A tryptophan, flanked by proline and tyrosine at the very end of the chain, marks this site on a putative TIR domain receptor from Moraxellaceae. Nearby helices and loops complete the surface offered to an 85-residue minibinder. All structures and outcomes here are computed, and no affinity has been measured.

Target sequence: MFLSVEVTDFHNFSSPEYIYNFEVEQYKSKEENALNDLSDYLLDSSSTLDGDEIQKHLFPNKEVDIFLSHSHADADNVIRLAIALERKGLNVFIDSCVWGNAFDLLKDIDNKYCYDSSTNTYSYEKRNRSTSHAYMMLNTALHKMIDNCEVFLFLGTPNSVSVRQGIEDQELVNSPWILSELALVQHIRRKTSYKQKLKSLTESLGMEAQQPVMDSLDVAYTKPDLDHKITSTALTNLLQQNYSNKVDVFERLYRHLNPWY

Starting binder: GLKVKEIVIEDQFRFLFKADDGSLYRAAYDFDDKKMILVSIKIKGKTLDSIPVPLTNDIDVHLANAIKLGKKYGFEFSNVKIVNQ

Structure prediction before any mutation:
């Protein structure tokens, strides 16, 4: 990974070129088809799931240039950014394509592997085990993707970042997925060994997704700071420029963030 | 003031000033605030001066404003050599 950048006001983002609603829907459909294929694999499989097959469905062998980390509530604007970036020749990954439907995927797994029809209840121990495997596998796959990308963008909005007021305001995140991604990226830069950073973050990170369950734990975490910040205005203005290739895009972004180097 | 003997055009948004005393400065475009900013290569993290500049694709406009910013800060540009990177 070359750069980690927070877009501080992504809710104000406007694509420099017009993007039709049908293009956004086509993008969503491609991502939904990939998740449906994974669901079919999980439902058709025998009692032993192959973790390598699950990773292949989530991350087809596509080289990723830019990883977009965002709140699920921001998905339409994120897809517009992804389309704008892809028009510049960049390969883009959106994290909500994996975890945004994780709840539905876990429900399908629970129904197939954890439900006891004789009692009309779910096995507590089977569910804990399957949930742990699913989240650790998804998180491991996301960390591999972040390792392989050139640029990590965290898309800051009122949906992904909240502020606890005090003498000094504190920025918070409520998603364990966003926390996991930001914490990983923060530690990658500070350590000499990328593999050691990845192992440390995986072992220390808890798992919690936003779920519509009355008994769900609602947790807020201090937002890890990334190396760089950019506004939505600067992002739009950078995307307005003409580029000969994707390396020129990364170089322009680097030079904007680092006028001293 | 300090004389700039050479300007290196690094790209259309980025101009390195080589001063007579060997010190290095850069005029760089800030896409957020739409201005040219002046920085010292030695003193990282500080903006020394700035002027508003509209976003254009015209390198001559950006170079002229980079020099204008340098003059505003106190640099002299008599007989300056301009080099493309």
């Amino acid at each position: 990974m070359f750069l980690s950048v927070e877009v501080t006001d992504f809710h104000n983002f406007s694509s420099p070129e017009y993007i039709y609603n049908f293009e956004v829907e086509q993008y969503k459909s491609k991502e939904e088809n990939a998740l449906n294929d994974l669901s079919d694999y999980l439902l058709d499989s025998s009692s032993t799931l192959d973790g390598d097959e699950i990773q292949k469905h989530l991350f087809p062998n596509k080289e990723v240039d830019i990883f977009l980390s965002h709140s699920h509530a921001d998905a339409d604007n994120v897809i517009r950014l992804a389309i704008a970036l892809e028009r510049k020749g960049l390969n883009v990954f959106i994290d909500s394509c994996v975890w945004g439907n994780a709840f539905d995927l876990l429900k399908d797994i629970d129904n197939k592997y954890c439900y006891d029809s004789s009692t009309n209840t779910y096995s507590y121990e089977k569910r804990n085990r399957s949930t742990s495997h699913a989240y650790m596998m998804l998180n491991t796959a996301l960390h591999k993707m972040i390792d392989n990308c050139e640029v990590f963008l965290f898309l800051g909005t009122p949906n992904s970042v909240s502020v606890r007021q005090g003498i000094e305001d504190q920025e918070l995140v409520n998603s364990p997925w966003i926390l996991s991604e930001l914490a990983l990226v923060q530690h990658i830069r500070r350590k000499t060994s990328y593999k050691q950073k990845l192992k440390s973050l995986t072992e220390s990170l808890g798992m919690e997704a936003q779920q519509p369950v009355m008994d769900s734990l609602d947790v807020a975490y201090t937002k890890p700071d990334l190396d760089h910040k950019i506004t939505s205005t600067a992002l739009t203005n950078l995307l307005q420029q003409n580029y000969s290739n994707k390396v020129d895009v990364f170089e322009r972004l680097y030079r904007h963030l680092n006028p001293w180097y | 003031g300090l004389k700039v003997k050479e300007i290196v055009i690094e790209d259309q948004f980025r101009f390195l000033f080589k001063a007579d005393d060997g010190s290095l400065y850069r005029a760089a475009y800030d896409f957020d605030d739409k201005k040219m900013i002046l920085v010292s290569i030695k003193i990282k993290g500080k903006t020394l001066d700035s002027i508003p500049v509209p976003l254009t694709n015209d390198i001559d406009v950006h170079l002229a404003n980079a020099i204008k910013l340098g003059k505003k800060y106190g640099f002299e540009f008599s007989n300056v050599k301009i080099v493309n990177q």

Each design makes one replacement in the parent sequence, meaning the best binder so far, and is compared with it.

The binder's loop residue Asp32 rests against the target's Thr231 and hydrogen bonds to it. Is D32P affinity-enhancing, affinity-reducing or neutral?

Prediction: Strongly affinity-reducing. The design has no reliable bound structure and is dropped. Proline cannot make the side-chain hydrogen bond, and it also constrains the loop; either could matter.

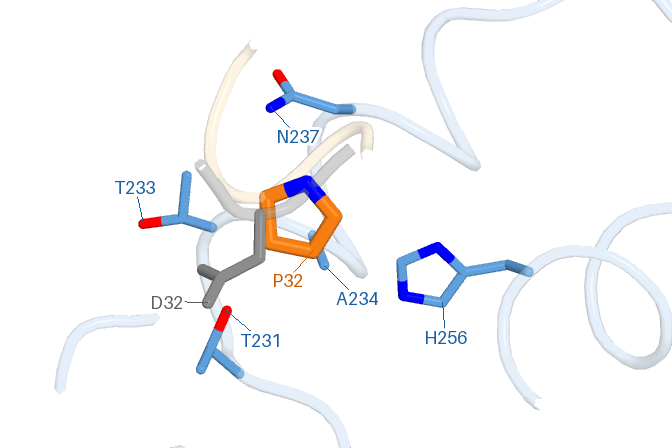
D32P overlaid on the parent pose near target Thr231 and His256, with the old side chain gray, the new one orange and target residues blue. The close-ups each come from a single predicted structure, whose polar contacts are dashed; some don't hold up in repeat predictions, and the text doesn't count them.

Asp11, on the binder's first strand, forms salt bridges with the target's Arg252 and Arg255. Does D11Y strengthen the binder's hold?

Prediction: No, binding gets much weaker. The binder cannot be placed with confidence, and Asp11 stays. A bulky, neutral tyrosine is probably a poor substitute for a carboxylate facing two positive charges.

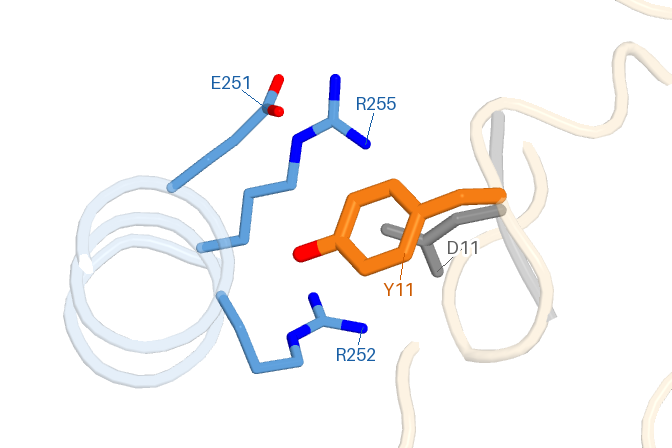
D11Y overlaid on the parent pose, with target Glu251, Arg252 and Arg255.

Phe13, in a binder loop, lies against the target's Gln241 and Arg252. What is your call on F13S: keep, cut or indifferent?

Prediction: Indifferent; binding is roughly flat, so the parent stands. Serine only grazes Arg252, and the binder's Phe31 loses contact with that arginine. However, binder Asp11 now leans on Arg252, Leu55 reaches target Gln240, and the Thr56 backbone hydrogen bonds to target Gln241. These gains may offset the missing ring.

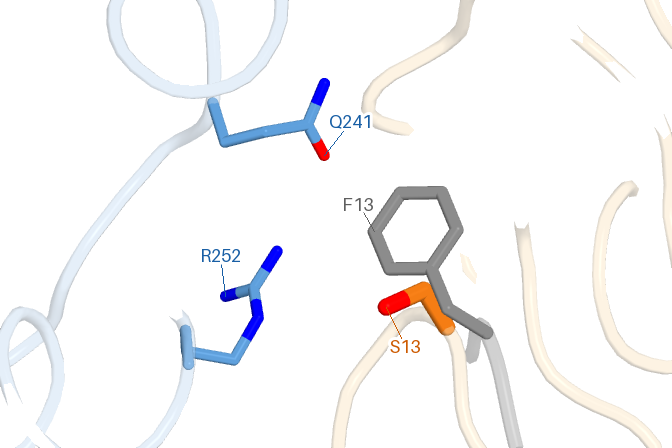
F13S beside target Gln241 and Arg252.

The binder's Leu55 sits in a loop against the target's helical Asn237. Which label fits L55I: beneficial, detrimental or neutral?

Prediction: Detrimental, and Leu55 stays. Isoleucine hardly reaches Asn237, while binder Phe31 loses its backbone hydrogen bond to Asn237 and its contact with Gln241. Binder Asp32 gains contact with Ile230 and hydrogen bonds to His256 and the Thr231 backbone, apparently too little to compensate. Branching nearer the backbone may fit this helix less well.

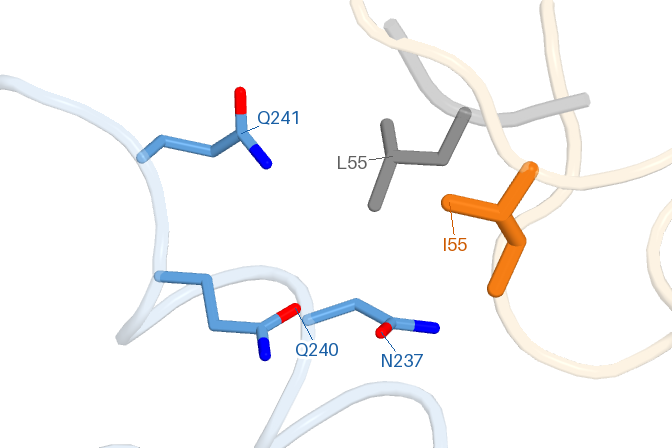
L55I with target Asn237, Gln240 and Gln241.

Return to binder Asp32 and its hydrogen bond with target Thr231. True or false: D32M would cost the binder some of its binding?

Prediction: True, much of it is lost. No trustworthy complex emerges, and Asp32 stays. Methionine lacks proline's backbone constraint yet fares badly too, suggesting that the short, hydrogen-bonding carboxylate itself matters.

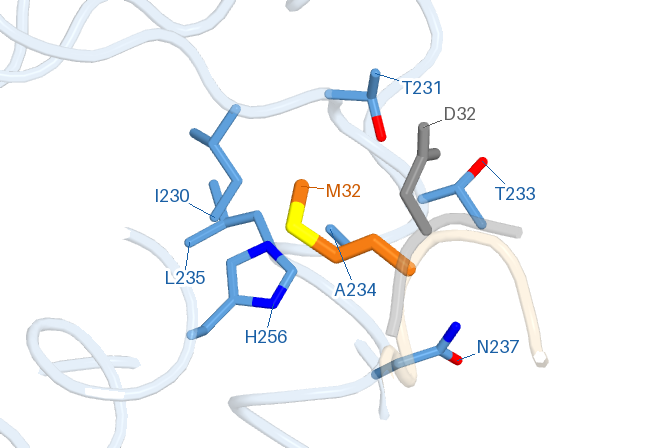
D32M overlaid on the parent pose, with target residues including Thr231, Ala234 and His256.

Val39, on the binder's fourth strand, contacts the target's Pro259 and Trp260. Would you classify V39L as affinity-enhancing, affinity-reducing or neutral?

Prediction: Affinity-enhancing, and V39L enters the parent sequence. Leucine touches the same two rings, and the backbone of binder Ser40 gains a hydrogen bond to Trp260, although binder Arg14 loses one to the Asn258 backbone. The longer hydrophobic side chain may seat the strand more snugly against the target's tail.

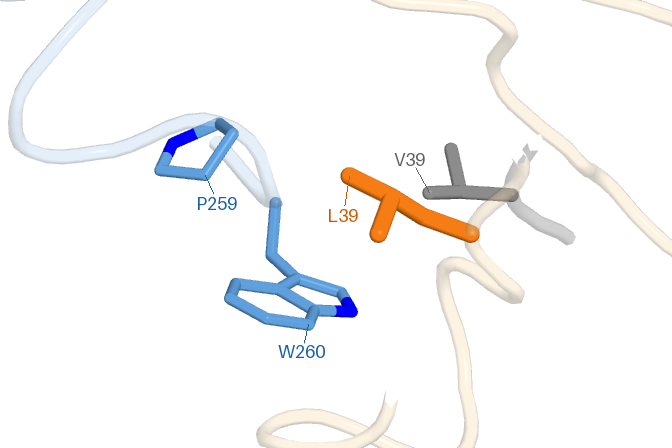
V39L next to target Pro259 and Trp260.

The binder's loop residue Lys44 lies along the target's Trp260 and Tyr261 and hydrogen bonds to the latter. Does K44P tighten binding?

Prediction: No, binding weakens, and Lys44 is retained. Proline still meets Trp260 but loses both interactions with Tyr261. Lysine probably suits this spot because its long chain can lie against aromatic rings while its tip donates a hydrogen bond.

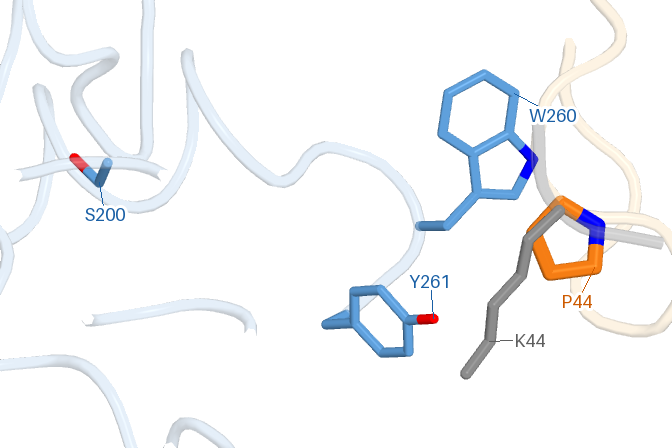
K44P with target Ser200, Trp260 and Tyr261.

In the current parent, the binder's loop residue Ile41 only brushes target Trp260. Keep, cut or indifferent on I41S?

Prediction: Cut; binding worsens sharply. Serine makes no lasting target contact. Binder Ser40 loses its backbone hydrogen bond to Trp260, while Arg14 regains its bond to the Asn258 backbone. So light an original contact hardly explains so large a loss; isoleucine may support the binder's shape around the tryptophan.

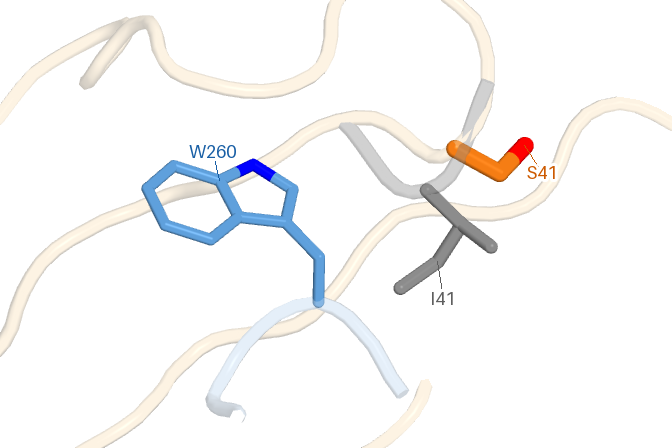
I41S near target Trp260.

Arg14, on the binder's second strand, rests against target Arg255 despite their like charges, and hydrogen bonds to the Tyr261 backbone. Is R14G beneficial, detrimental or neutral?

Prediction: Highly detrimental, so Arg14 remains. Glycine has only a faint contact with Arg252, and the binder also loses hydrogen bonds from Arg26 to the Trp260 backbone and from the Ser40 backbone to Trp260. Arginine's help in holding the tail seems to outweigh any repulsion, and glycine may loosen the strand as well.

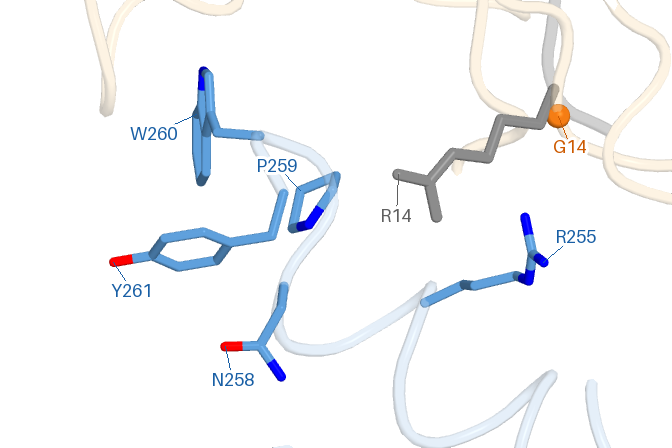
R14G with target Arg255 and the stretch from Asn258 to Tyr261.

Lys34, on the binder's fourth strand, just grazes target Asn237. True or false: K34R would sacrifice some binding?

Prediction: False; binding is retained at about the same level, and the parent is unchanged. Arginine hydrogen bonds to Asn237, but one bond from a long, flexible side chain may be worth little.

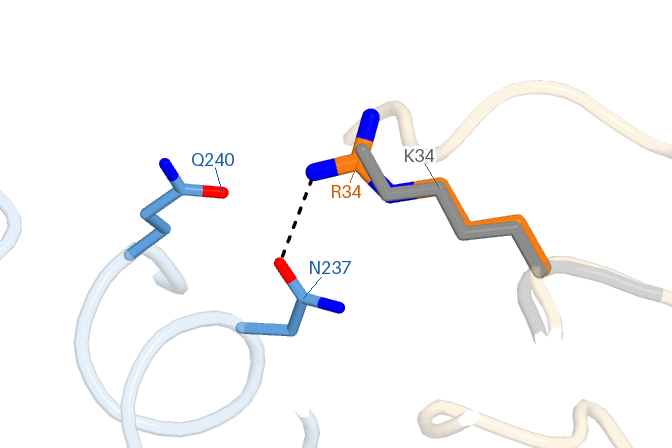
K34R beside target Asn237 and Gln240.

The binder therefore still has Lys34, with its marginal contact to target Asn237. Is K34N affinity-enhancing, affinity-reducing or neutral?

Prediction: Affinity-enhancing, and K34N joins V39L in the parent sequence. Asparagine hydrogen bonds to Asn237, while binder Asp32 gains contact with Ala234 and hydrogen bonds to His256 and the Thr231 backbone. Since arginine also bonded to Asn237, that bond alone is an unlikely explanation. A short, neutral side chain may let the neighbouring loop settle closer.

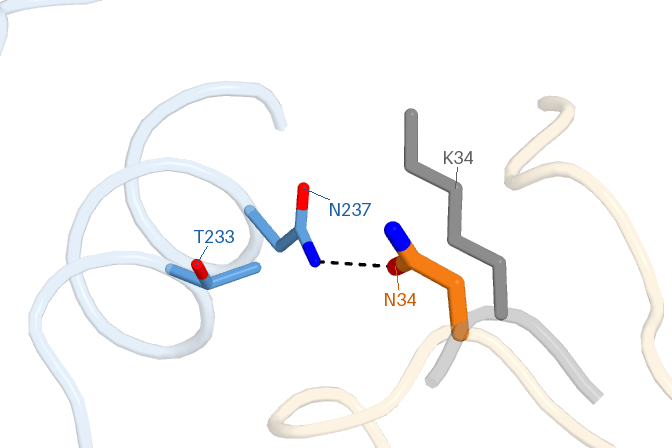
K34N with target Thr233 and Asn237.

Asp30, on the binder's third strand, has only slight contact with target His256. Does D30N strengthen the binder's grip?

Prediction: No, binding stays roughly where it was, and Asp30 is kept. Asparagine touches His256 just as lightly, so the charge here appears unimportant.

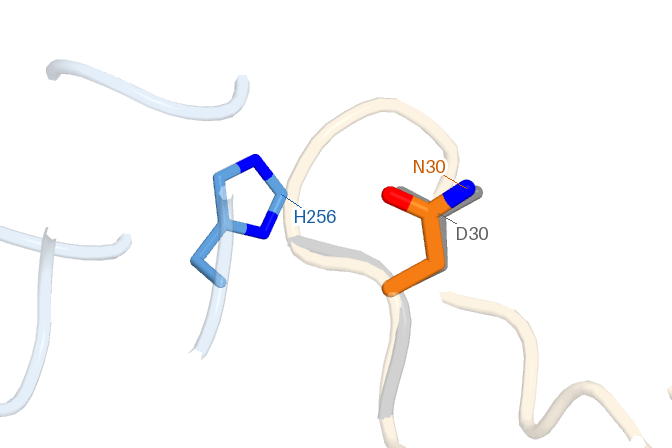
D30N near target His256, with the old binder overlaid on the new pose.

Ala19, on the binder's second strand, has no persistent contact with the target. What is your call on A19L: keep, cut or indifferent?

Prediction: Indifferent; binding is essentially flat, and Ala19 stays. Leucine does not engage the target either, presumably being too far from the interface.

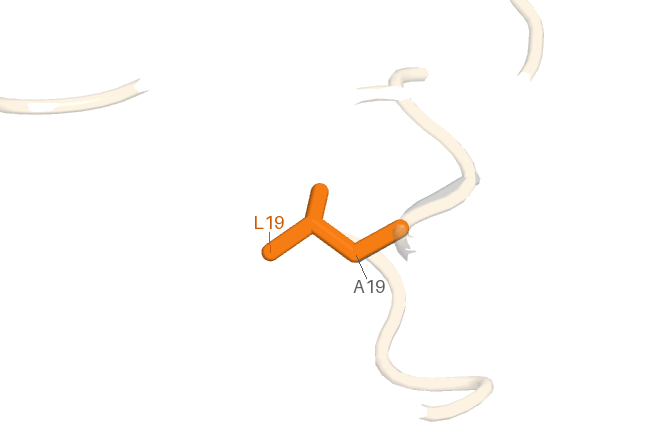
A19L, with no target residue close enough to draw.

Glu10, on the binder's first strand, hydrogen bonds through its backbone to target Arg255. Is E10R beneficial, detrimental or neutral?

Prediction: Severely detrimental. The bound arrangement becomes uncertain, and Glu10 is retained. Arginine could in principle make the same backbone bond, so the likelier cause is charge reversal near the target's Arg252 and Arg255.

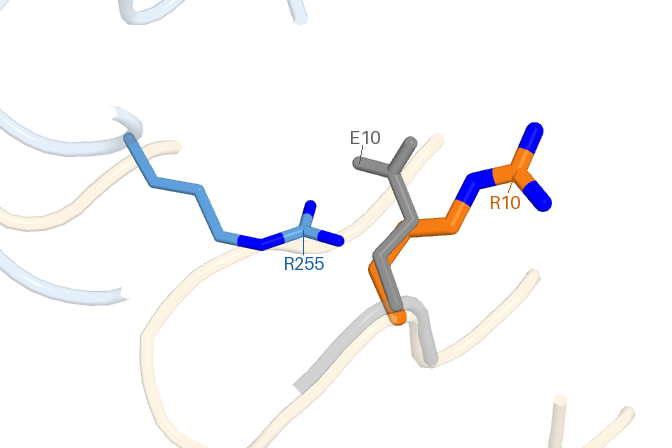
E10R beside target Arg255.

The best design overall is K34N/V39L, with a confidently modelled interface and predicted binding far better than that of the starting binder.

Final binder: GLKVKEIVIEDQFRFLFKADDGSLYRAAYDFDDNKMILLSIKIKGKTLDSIPVPLTNDIDVHLANAIKLGKKYGFEFSNVKIVNQ

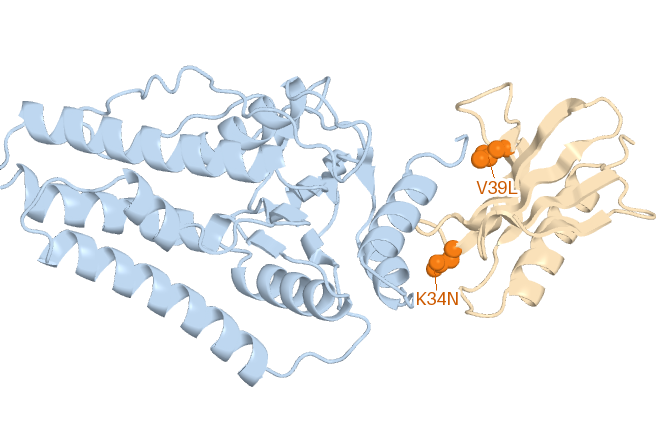
The whole final complex, with the target pale blue, the binder pale orange and the side chains that differ from the start as orange spheres.

The predictions favor a binder that holds three parts of this target. At Arg252 and Arg255, they favor acidic side chains at binder positions 10 and 11, and disfavor arginine at 10 or tyrosine at 11.

Around Thr231, Asn237 and His256, they favor aspartate at binder position 32 over proline or methionine, a short neutral amide at 34, and leucine over isoleucine at 55. The binder's Phe31 spans both helices, from Ala234 to His256, though it was never replaced.

At the Pro259, Trp260 and Tyr261 tail, they favor hydrophobic leucine at binder position 39 and isoleucine at 41, with long hydrogen-bond donors at 14 and 44; binder Arg26, also untested, bonds to the tail's backbone. Shrinking the side chain at 14, 41 or 44 is predicted to cost binding, whereas positions 13, 19 and 30 tolerate the replacements tried.